# Redesigning a nanobody against L-2-amino-thiazoline-4-carboxylic acid hydrolase

The starting design is a 117-residue nanobody that sits on a largely helical face of bacterial L-2-amino-thiazoline-4-carboxylic acid hydrolase. Every structure and binding outcome here is computed, not measured.

Target sequence: MSIFEKIDKADLKELLIKNWMTHDAMWLYHCVNECGIDKMNTINQAAVKSMASIEIQRIRKLLGIPKDKKIETIEELMAIMETAMEIVKGDFMDFTYSATPEGVLSWKWNKCFAYDGIKSLGLLDDYKCGILIRINSWLDTLGIKYEITPVIDKCIMHTKGRCEGEYRIFL

Starting nanobody: EVQLVESGGGLVQTGGSLRLSCTASGSGPYLIYEGWYRQVPGTQYELVAGISNKGFKLYEDSVKGRFTISRDNAKNTLYLQMNSLKPEDTGMYYCAGLRTFKKNISWGQGTQVTVSS

Here is the predicted structure of the unmutated complex.
């Protein structure tokens, strides 16, 4: 029996996601050392935006959804968004979300890997959020108009003591 | 491993209705996404309808308003109610499911739907 057959697939997914997140953290750390926090924030947000755009297109293709599919309802949007969130979620992440028919997507992060990682590096005061950039890039790539409340710049787990908010979706 | 078995296909006249069923069996994590796909011979699989884990539904534009996807969790069965059928709906219909740790969608063996003029 190969090691691949012995490993629970959920555990393998968890390991790979953790390794990916660690890779990102080490890139951010070395970017700060080489070019400072302001340039790291710019690079990180650009990288996350680019990655997330590719990511949601891969998920759309996996689901067999044509590129020219027009998303006309919150239900259609959430079929894609919920599936994407379930694909990328690891057990070390703790977040909840819900959507109303009126187009309000509420979210709350109870445990954020980026917050924990940046805190351990002592960089929270100047770090700019990359997590919501990923979600914004998914929506942008799907052609969705939205507003986010609160406006996210720095890490609001750090600045506000909790990370929660809403998207208002306009279809 | 999840095993998917389709049923309910057949021959029907234009304007008629069919209800497809897909029963899932086997062990493993819950499916995070399920869908119905169709293939006209010599073509790629096309999504007909999908349903997310929390029940959000998505339809191909040409079937919207005519087809309804649903799931009975107690019976572990996915349904496709197909109304106002047209000849262009003719094809092999497959149910499919995605699990959190699989790269590919798991597929059933298919059920034939034929809509006559």
């Amino acid at each position: 029996m190969s090691i691949f057959e012995k490993i629970d697939k959920a555990d393998l997914k968890e390991l790979l996601i953790k390794n990916w997140m660690t890779h990102d953290a080490m890139w951010l750390y070395h970017c700060v050392n080489e070019c400072g926090i302001d340039k790291m924030n710019t690079i990180n947000q650009a990288a996350v935006k680019s990655m997330a755009s590719i990511e949601i297109q891969r998920i759309r293709k996996l689901l067999g959804i044509p590129k020219d599919k027009k998303i006309e309802t919150i239900e259609e949007l959430m079929a894609i968004m919920e599936t994407a969130m379930e694909i990328v979620k690891g057990d070390f992440m703790d977040f909840t979300y819900s959507a109303t028919p009126e187009g309000v997507l509420s979210w709350k992060w109870n445990k954020c890997f980026a917050y924990d990682g940046i805190k351990s590096l002592g960089l929270l005061d100047d770090y700019k959020c990359g997590i919501l950039i990923r979600i914004n890039s998914w929506l942008d790539t799907l052609g969705i108009k939205y507003e986010i409340t609160p406006v996210i710049d720095k890490c609001i787990m750090h600045t506000k003591g909790r990370c929660e908010g809403e998207y208002r979706i306009f279809l | 491993e999840v095993q998917l078995v389709e049923s309910g296909g057949g021959l029907v006249q234009t304007g008629g209705s069919l209800r497809l069923s897909c029963t899932a069996s086997g062990s493993g994590p819950y499916l995070i996404y399920e869908g119905w796909y169709r293939q006209v011979p010599g073509t790629q699989y096309e999504l007909v309808a999908g349903i997310s884990n929390k029940g959000f539904k998505l339809y191909e534009d040409s079937v919207k308003g005519r087809f309804t996807i649903s799931r009975d969790n107690a019976k572990n069965t996915l349904y496709l109610q197909m109304n106002s059928l047209k000849p262009e709906d003719t094809g092999m219909y497959y149910c499919a499911g995605l699990r959190t740790f699989k790269k590919n969608i798991s597929w059933g063996q298919g059920t034939q739907v034929t809509v006559s003029s």

Numbering runs sequentially along each chain, not by an antibody scheme. The nanobody's CDR2 loop meets an acidic stretch of the target, with F56 lying across target E75, M78, A79 and E82. Binder Y33 in CDR1 rests on target L63 and T83, and L98 in CDR3 on target L62 and I87. Framework residues D61 and K64 add salt bridges.

Each design makes changes to the parent sequence, meaning the best nanobody so far.

## 1. F56L, T100N and N104D

What happens when F56L in CDR2 is combined with T100N and N104D in CDR3?

The result is a large predicted loss. In the parent, F56 covers the target helix from E75 to E82, while T100 and N104 only graze the target. Losing the broad ring is a plausible cause, but the new design cannot be placed reliably, and the three changes cannot be separated.

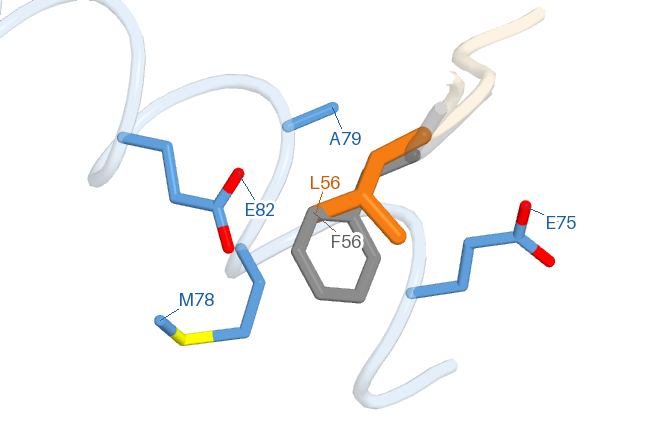
F56L beside target E75, M78, A79 and E82, with the old side chain gray, the new one orange and target residues blue. Throughout, dashed lines are the polar contacts of just the one model drawn; the description keeps to bonds found in a majority of the models.

## 2. N53R, K54R and F56Y

How does CDR2 respond to N53R, K54R and F56Y?

Together they are predicted to strengthen binding, and all three enter the parent sequence. Where N53 only brushes target E82, R53 forms a salt bridge with target E86. R54 keeps the backbone hydrogen bond to target E82, adds a salt bridge there, and reaches target Y97, packing against it and hydrogen-bonding to its backbone. Y56 covers the same residues as F56. Long, positive arginines probably suit this acidic surface, though no single change can be credited.

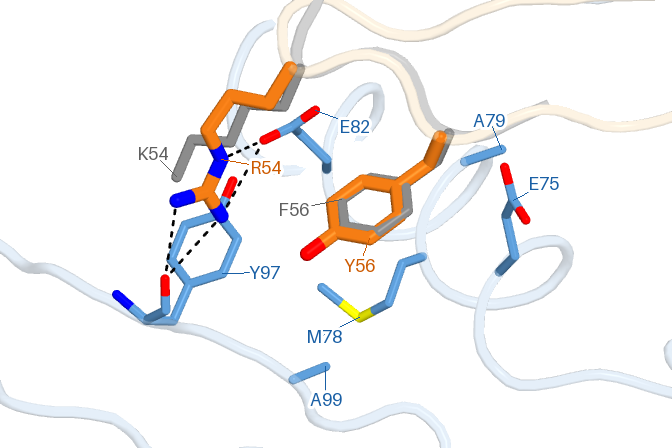
F56Y and K54R with target E75, M78, A79, E82 and Y97.

## 3. I32H and Y59G

What follows from I32H in CDR1 with Y59G in CDR2?

The pair is computed to be strongly unfavorable. I32 touches target E86 and I87, whereas the more polar H32 keeps only E86. G59 retains the backbone hydrogen bond to target K69. These small differences hardly explain so large a loss. Glycine might also loosen the end of CDR2.

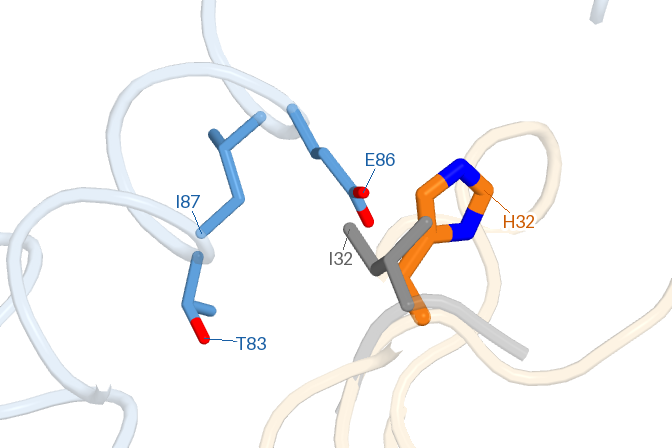
I32H near target T83, E86 and I87.

## 4. Y56K

What does Y56K do on its own in CDR2?

It is predicted to weaken binding severely. Y56 spans target E75, M78, A79 and E82, but with lysine no dependable binding arrangement emerges. A positive charge looks attractive between two glutamates, yet this site appears to need a broad ring over its nonpolar methionine and alanine.

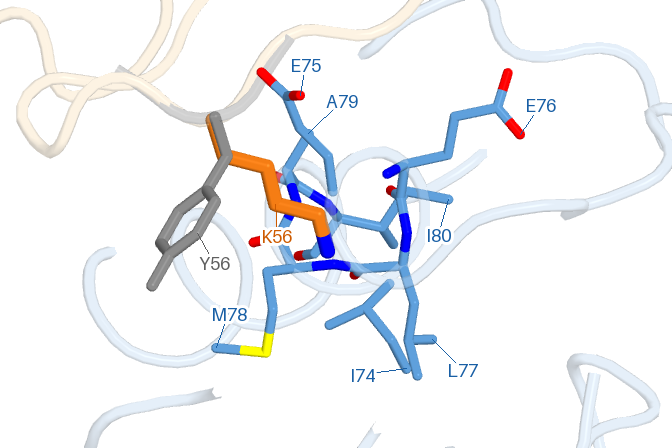
Y56K laid onto the parent's pose, with target residues I74 through I80.

## 5. F101D and K102E

What is the effect of two acidic changes in CDR3, F101D and K102E?

They bring a predicted gain, and both are carried forward. F101 only skims target K9 and A10, while D101 packs against them, despite the like charge of target D8 nearby. K102 has no lasting contact, but E102 forms a salt bridge with target K9. A more negative loop plausibly complements that lysine, although each change's share is unknown.

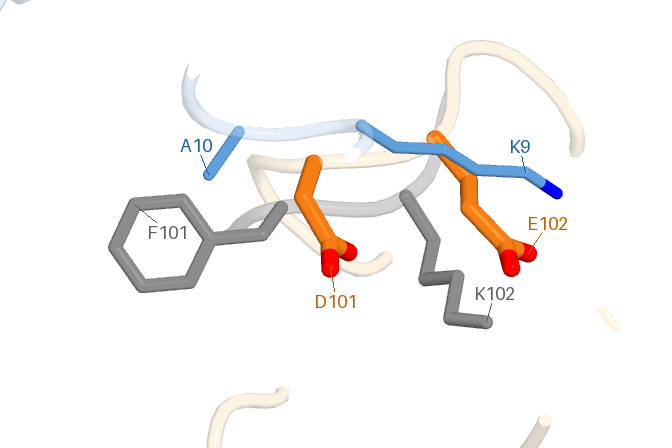
F101D and K102E beside target K9 and A10.

## 6. Y56H and K57R

How do the neighboring CDR2 changes Y56H and K57R fare?

This design is predicted to be very harmful to binding. H56 touches the same residues as Y56 and adds a hydrogen bond to target E82. R57 keeps the backbone hydrogen bond to target E75 and adds a salt bridge. The contacts therefore do not explain the result. One possibility, consistent with designs 1 and 4, is that position 56 needs a larger, less polar ring than histidine offers.

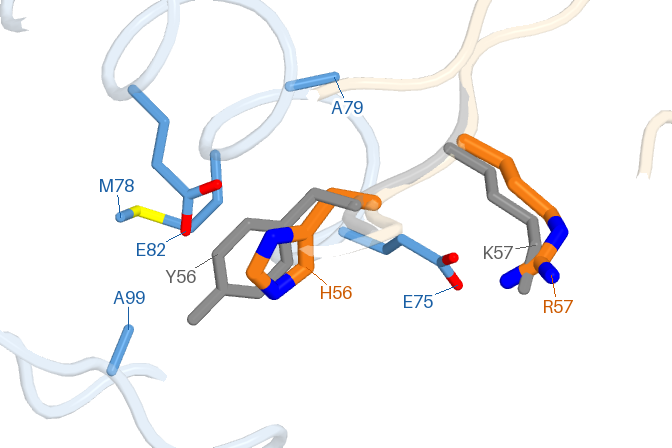
Y56H and K57R with target E75, M78, A79 and E82.

## 7. Y33K and L98M

What comes of pairing Y33K in CDR1 with L98M in CDR3?

The combination is computed to be unfavorable. K33 still touches target L63 but gives up T83, and M98 loses the leucine's hold on target L62 and I87. Binder Y37, S52 and T100 also lose interactions. This largely nonpolar patch may suit a ring and a branched side chain better than two flexible chains, one of them charged.

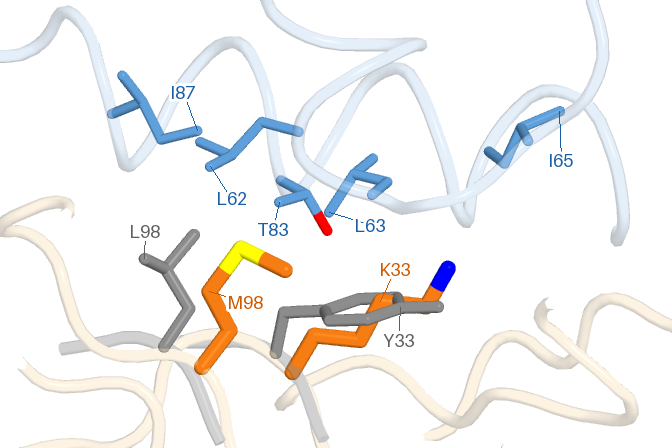
Y33K and L98M among target L62, L63, I65, T83 and I87.

## 8. Y59W

Does the larger ring of Y59W in CDR2 make a difference?

The change is predicted to be harmless but offers no clear gain, so the parent keeps Y59. Both residues hydrogen-bond to target K69 through their backbone, which probably explains why the extra bulk matters little.

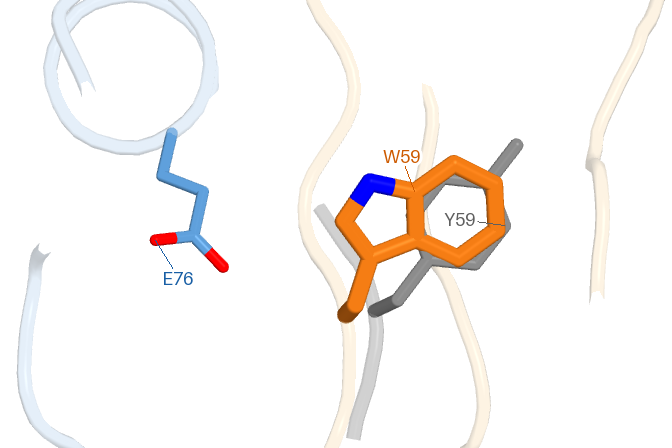
Y59W near target E76.

## 9. L58I and D101R

Where do L58I in CDR2 and D101R in CDR3 lead?

Predicted binding stays about level, and neither change is kept. L58 touches target I65 and E76, while I58 meets target K69, E76, A79 and I80. R101 trades packing against target K9 for K13, hydrogen-bonds to the backbone of target A10 and forms a salt bridge with target D91. Meanwhile, binder E102 loses its salt bridge and binder T100 its backbone hydrogen bond. The gains and losses may cancel.

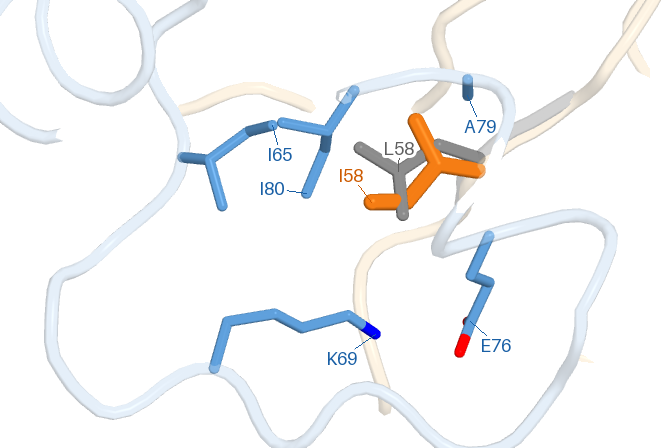
L58I with target I65, K69, E76, A79 and I80.

## 10. I32F and R53N

What if I32F in CDR1 accompanies R53N, a return to the starting residue in CDR2?

A predicted loss follows. F32 touches target E86 and I87 just as I32 does, but N53 gives up the salt bridge to target E86 and only grazes E82. Binder S52 also loses its packing against target A79 and E82. This supports a role for R53, though the bulkier F32 could contribute to the loss.

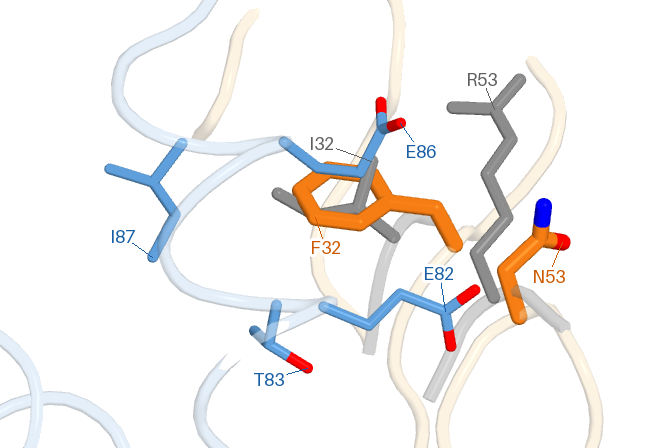
I32F and R53N beside target E82, T83, E86 and I87.

## 11. Y33K, Y56F and Y59F

What results from replacing three tyrosines across CDR1 and CDR2 with Y33K, Y56F and Y59F?

The set is predicted to weaken binding sharply, and it yields no trustworthy pose from which to read contacts. Y33K is the leading suspect, since it removes the ring lying on target L63 and T83 and also appears in design 7. The starting design already accommodates F56, and position 59 contacts the target through its backbone.

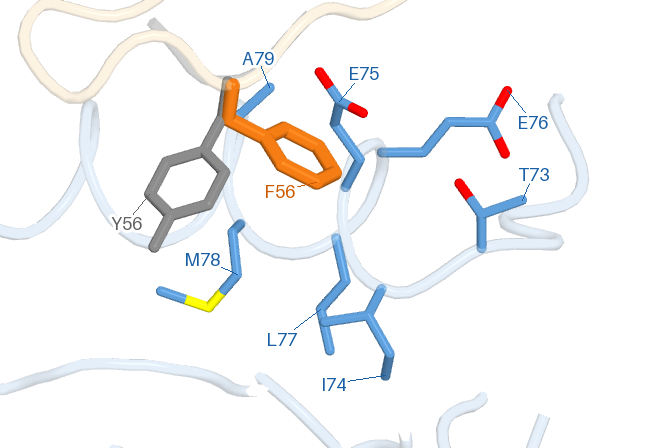
Y56F laid onto the parent's pose, with target residues T73 through A79.

## 12. L58E and D101N

How does the nanobody take L58E in CDR2 with D101N in CDR3?

These changes are computed to be highly unfavorable, leaving the nanobody's placement uncertain. In the parent, L58 lies against target I65 and E76, and D101 against target K9 and A10. L58E would put a negative charge beside both a nonpolar side chain and another glutamate. It is the likelier cause, since position 101 accepts even arginine in design 9.

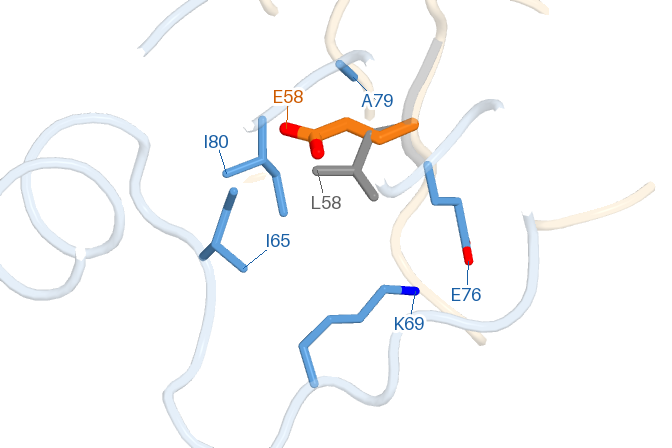
L58E laid onto the parent's pose, with target I65, K69, E76, A79 and I80.

## 13. Y33W

What does the single CDR1 change Y33W do?

It is predicted to be helpful and joins the parent sequence. W33 keeps the tyrosine's contacts with target L63 and T83 and also reaches target A79. The larger indole ring probably covers this mostly nonpolar patch more fully.

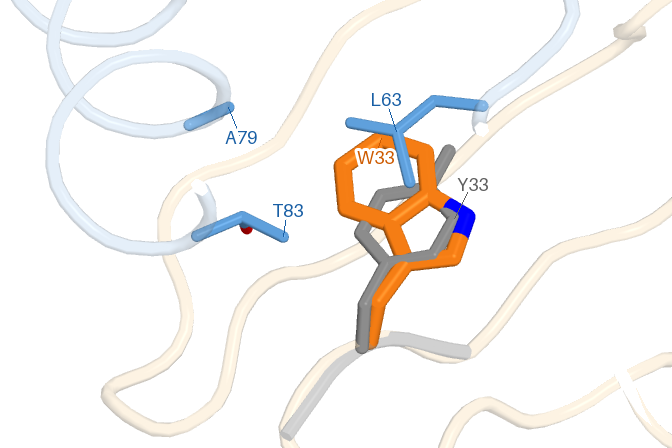
Y33W with target L63, A79 and T83.

## 14. K103S

Does removing a CDR3 charge through K103S matter?

The change is computed to be neutral and is not kept. Lysine and serine alike only brush target L62, so there seems to be little to gain or lose.

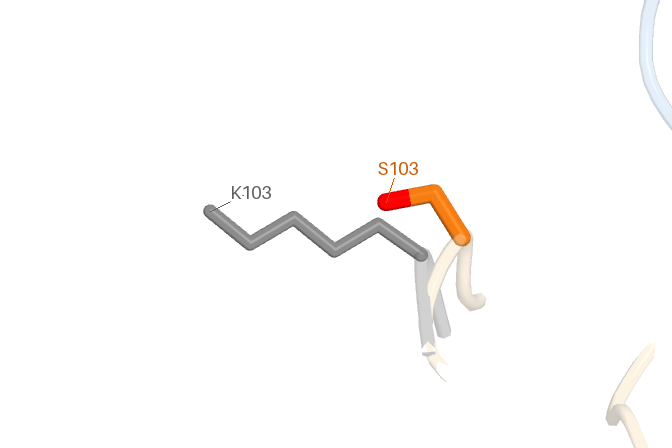
K103S, with no target residue close enough to be drawn.

## 15. K57T

How does shortening a CDR2 side chain with K57T play out?

Binding is predicted to be essentially unchanged, so K57 stays. T57 preserves the backbone hydrogen bond to target E75 and adds a side-chain one, while binder R53 loses its backbone hydrogen bond to target E82. The trade appears roughly even.

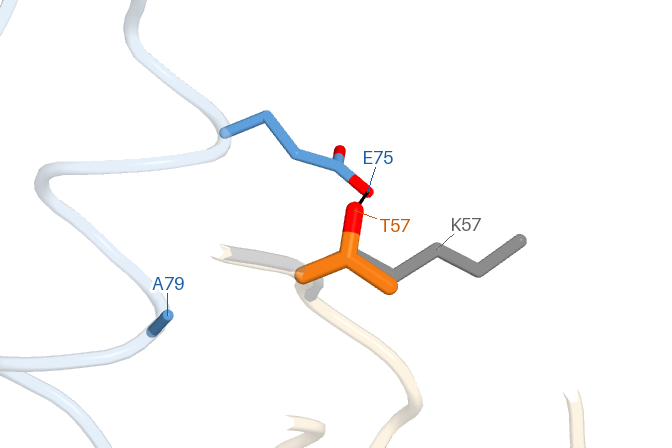
K57T near target E75 and A79.

## What this target wants from a binder

The best overall is design 13, a large predicted gain over the start with a confidently modelled interface. It carries Y33W, N53R, K54R, F56Y, F101D and K102E.

Final nanobody: EVQLVESGGGLVQTGGSLRLSCTASGSGPYLIWEGWYRQVPGTQYELVAGISRRGYKLYEDSVKGRFTISRDNAKNTLYLQMNSLKPEDTGMYYCAGLRTDEKNISWGQGTQVTVSS

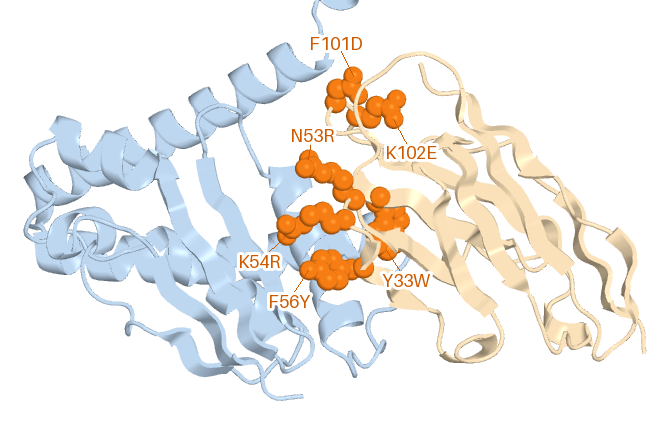
The final complex, with the target pale blue, the binder pale orange and side chains that differ from the start as orange spheres.

The predictions favor large aromatic rings at the center of the interface: tryptophan at binder position 33, over target L63, A79 and T83, and tyrosine or perhaps phenylalanine at 56, over target M78 and A79. Around these, they favor keeping the branched nonpolar binder residues I32, L58 and L98, along with the framework contacts of Y37, D61 and K64.

Matching charges are favored at the edges, though the evidence comes from combined changes. Binder R53 and R54 meet target E86 and E82, and acidic residues at 101 and 102 lie near target K9. That second preference looks looser, since R101 is tolerated and the E102 salt bridge does not persist in the final model. Binder positions 57 and 59 contribute backbone hydrogen bonds and accept threonine and tryptophan, respectively.

The predictions argue most directly against lysine at 56. With less certainty, they also disfavor leucine or histidine there, lysine at 33, glutamate at 58, and histidine at 32 paired with glycine at 59. Extra hydrogen bonds and salt bridges do not by themselves ensure stronger predicted binding.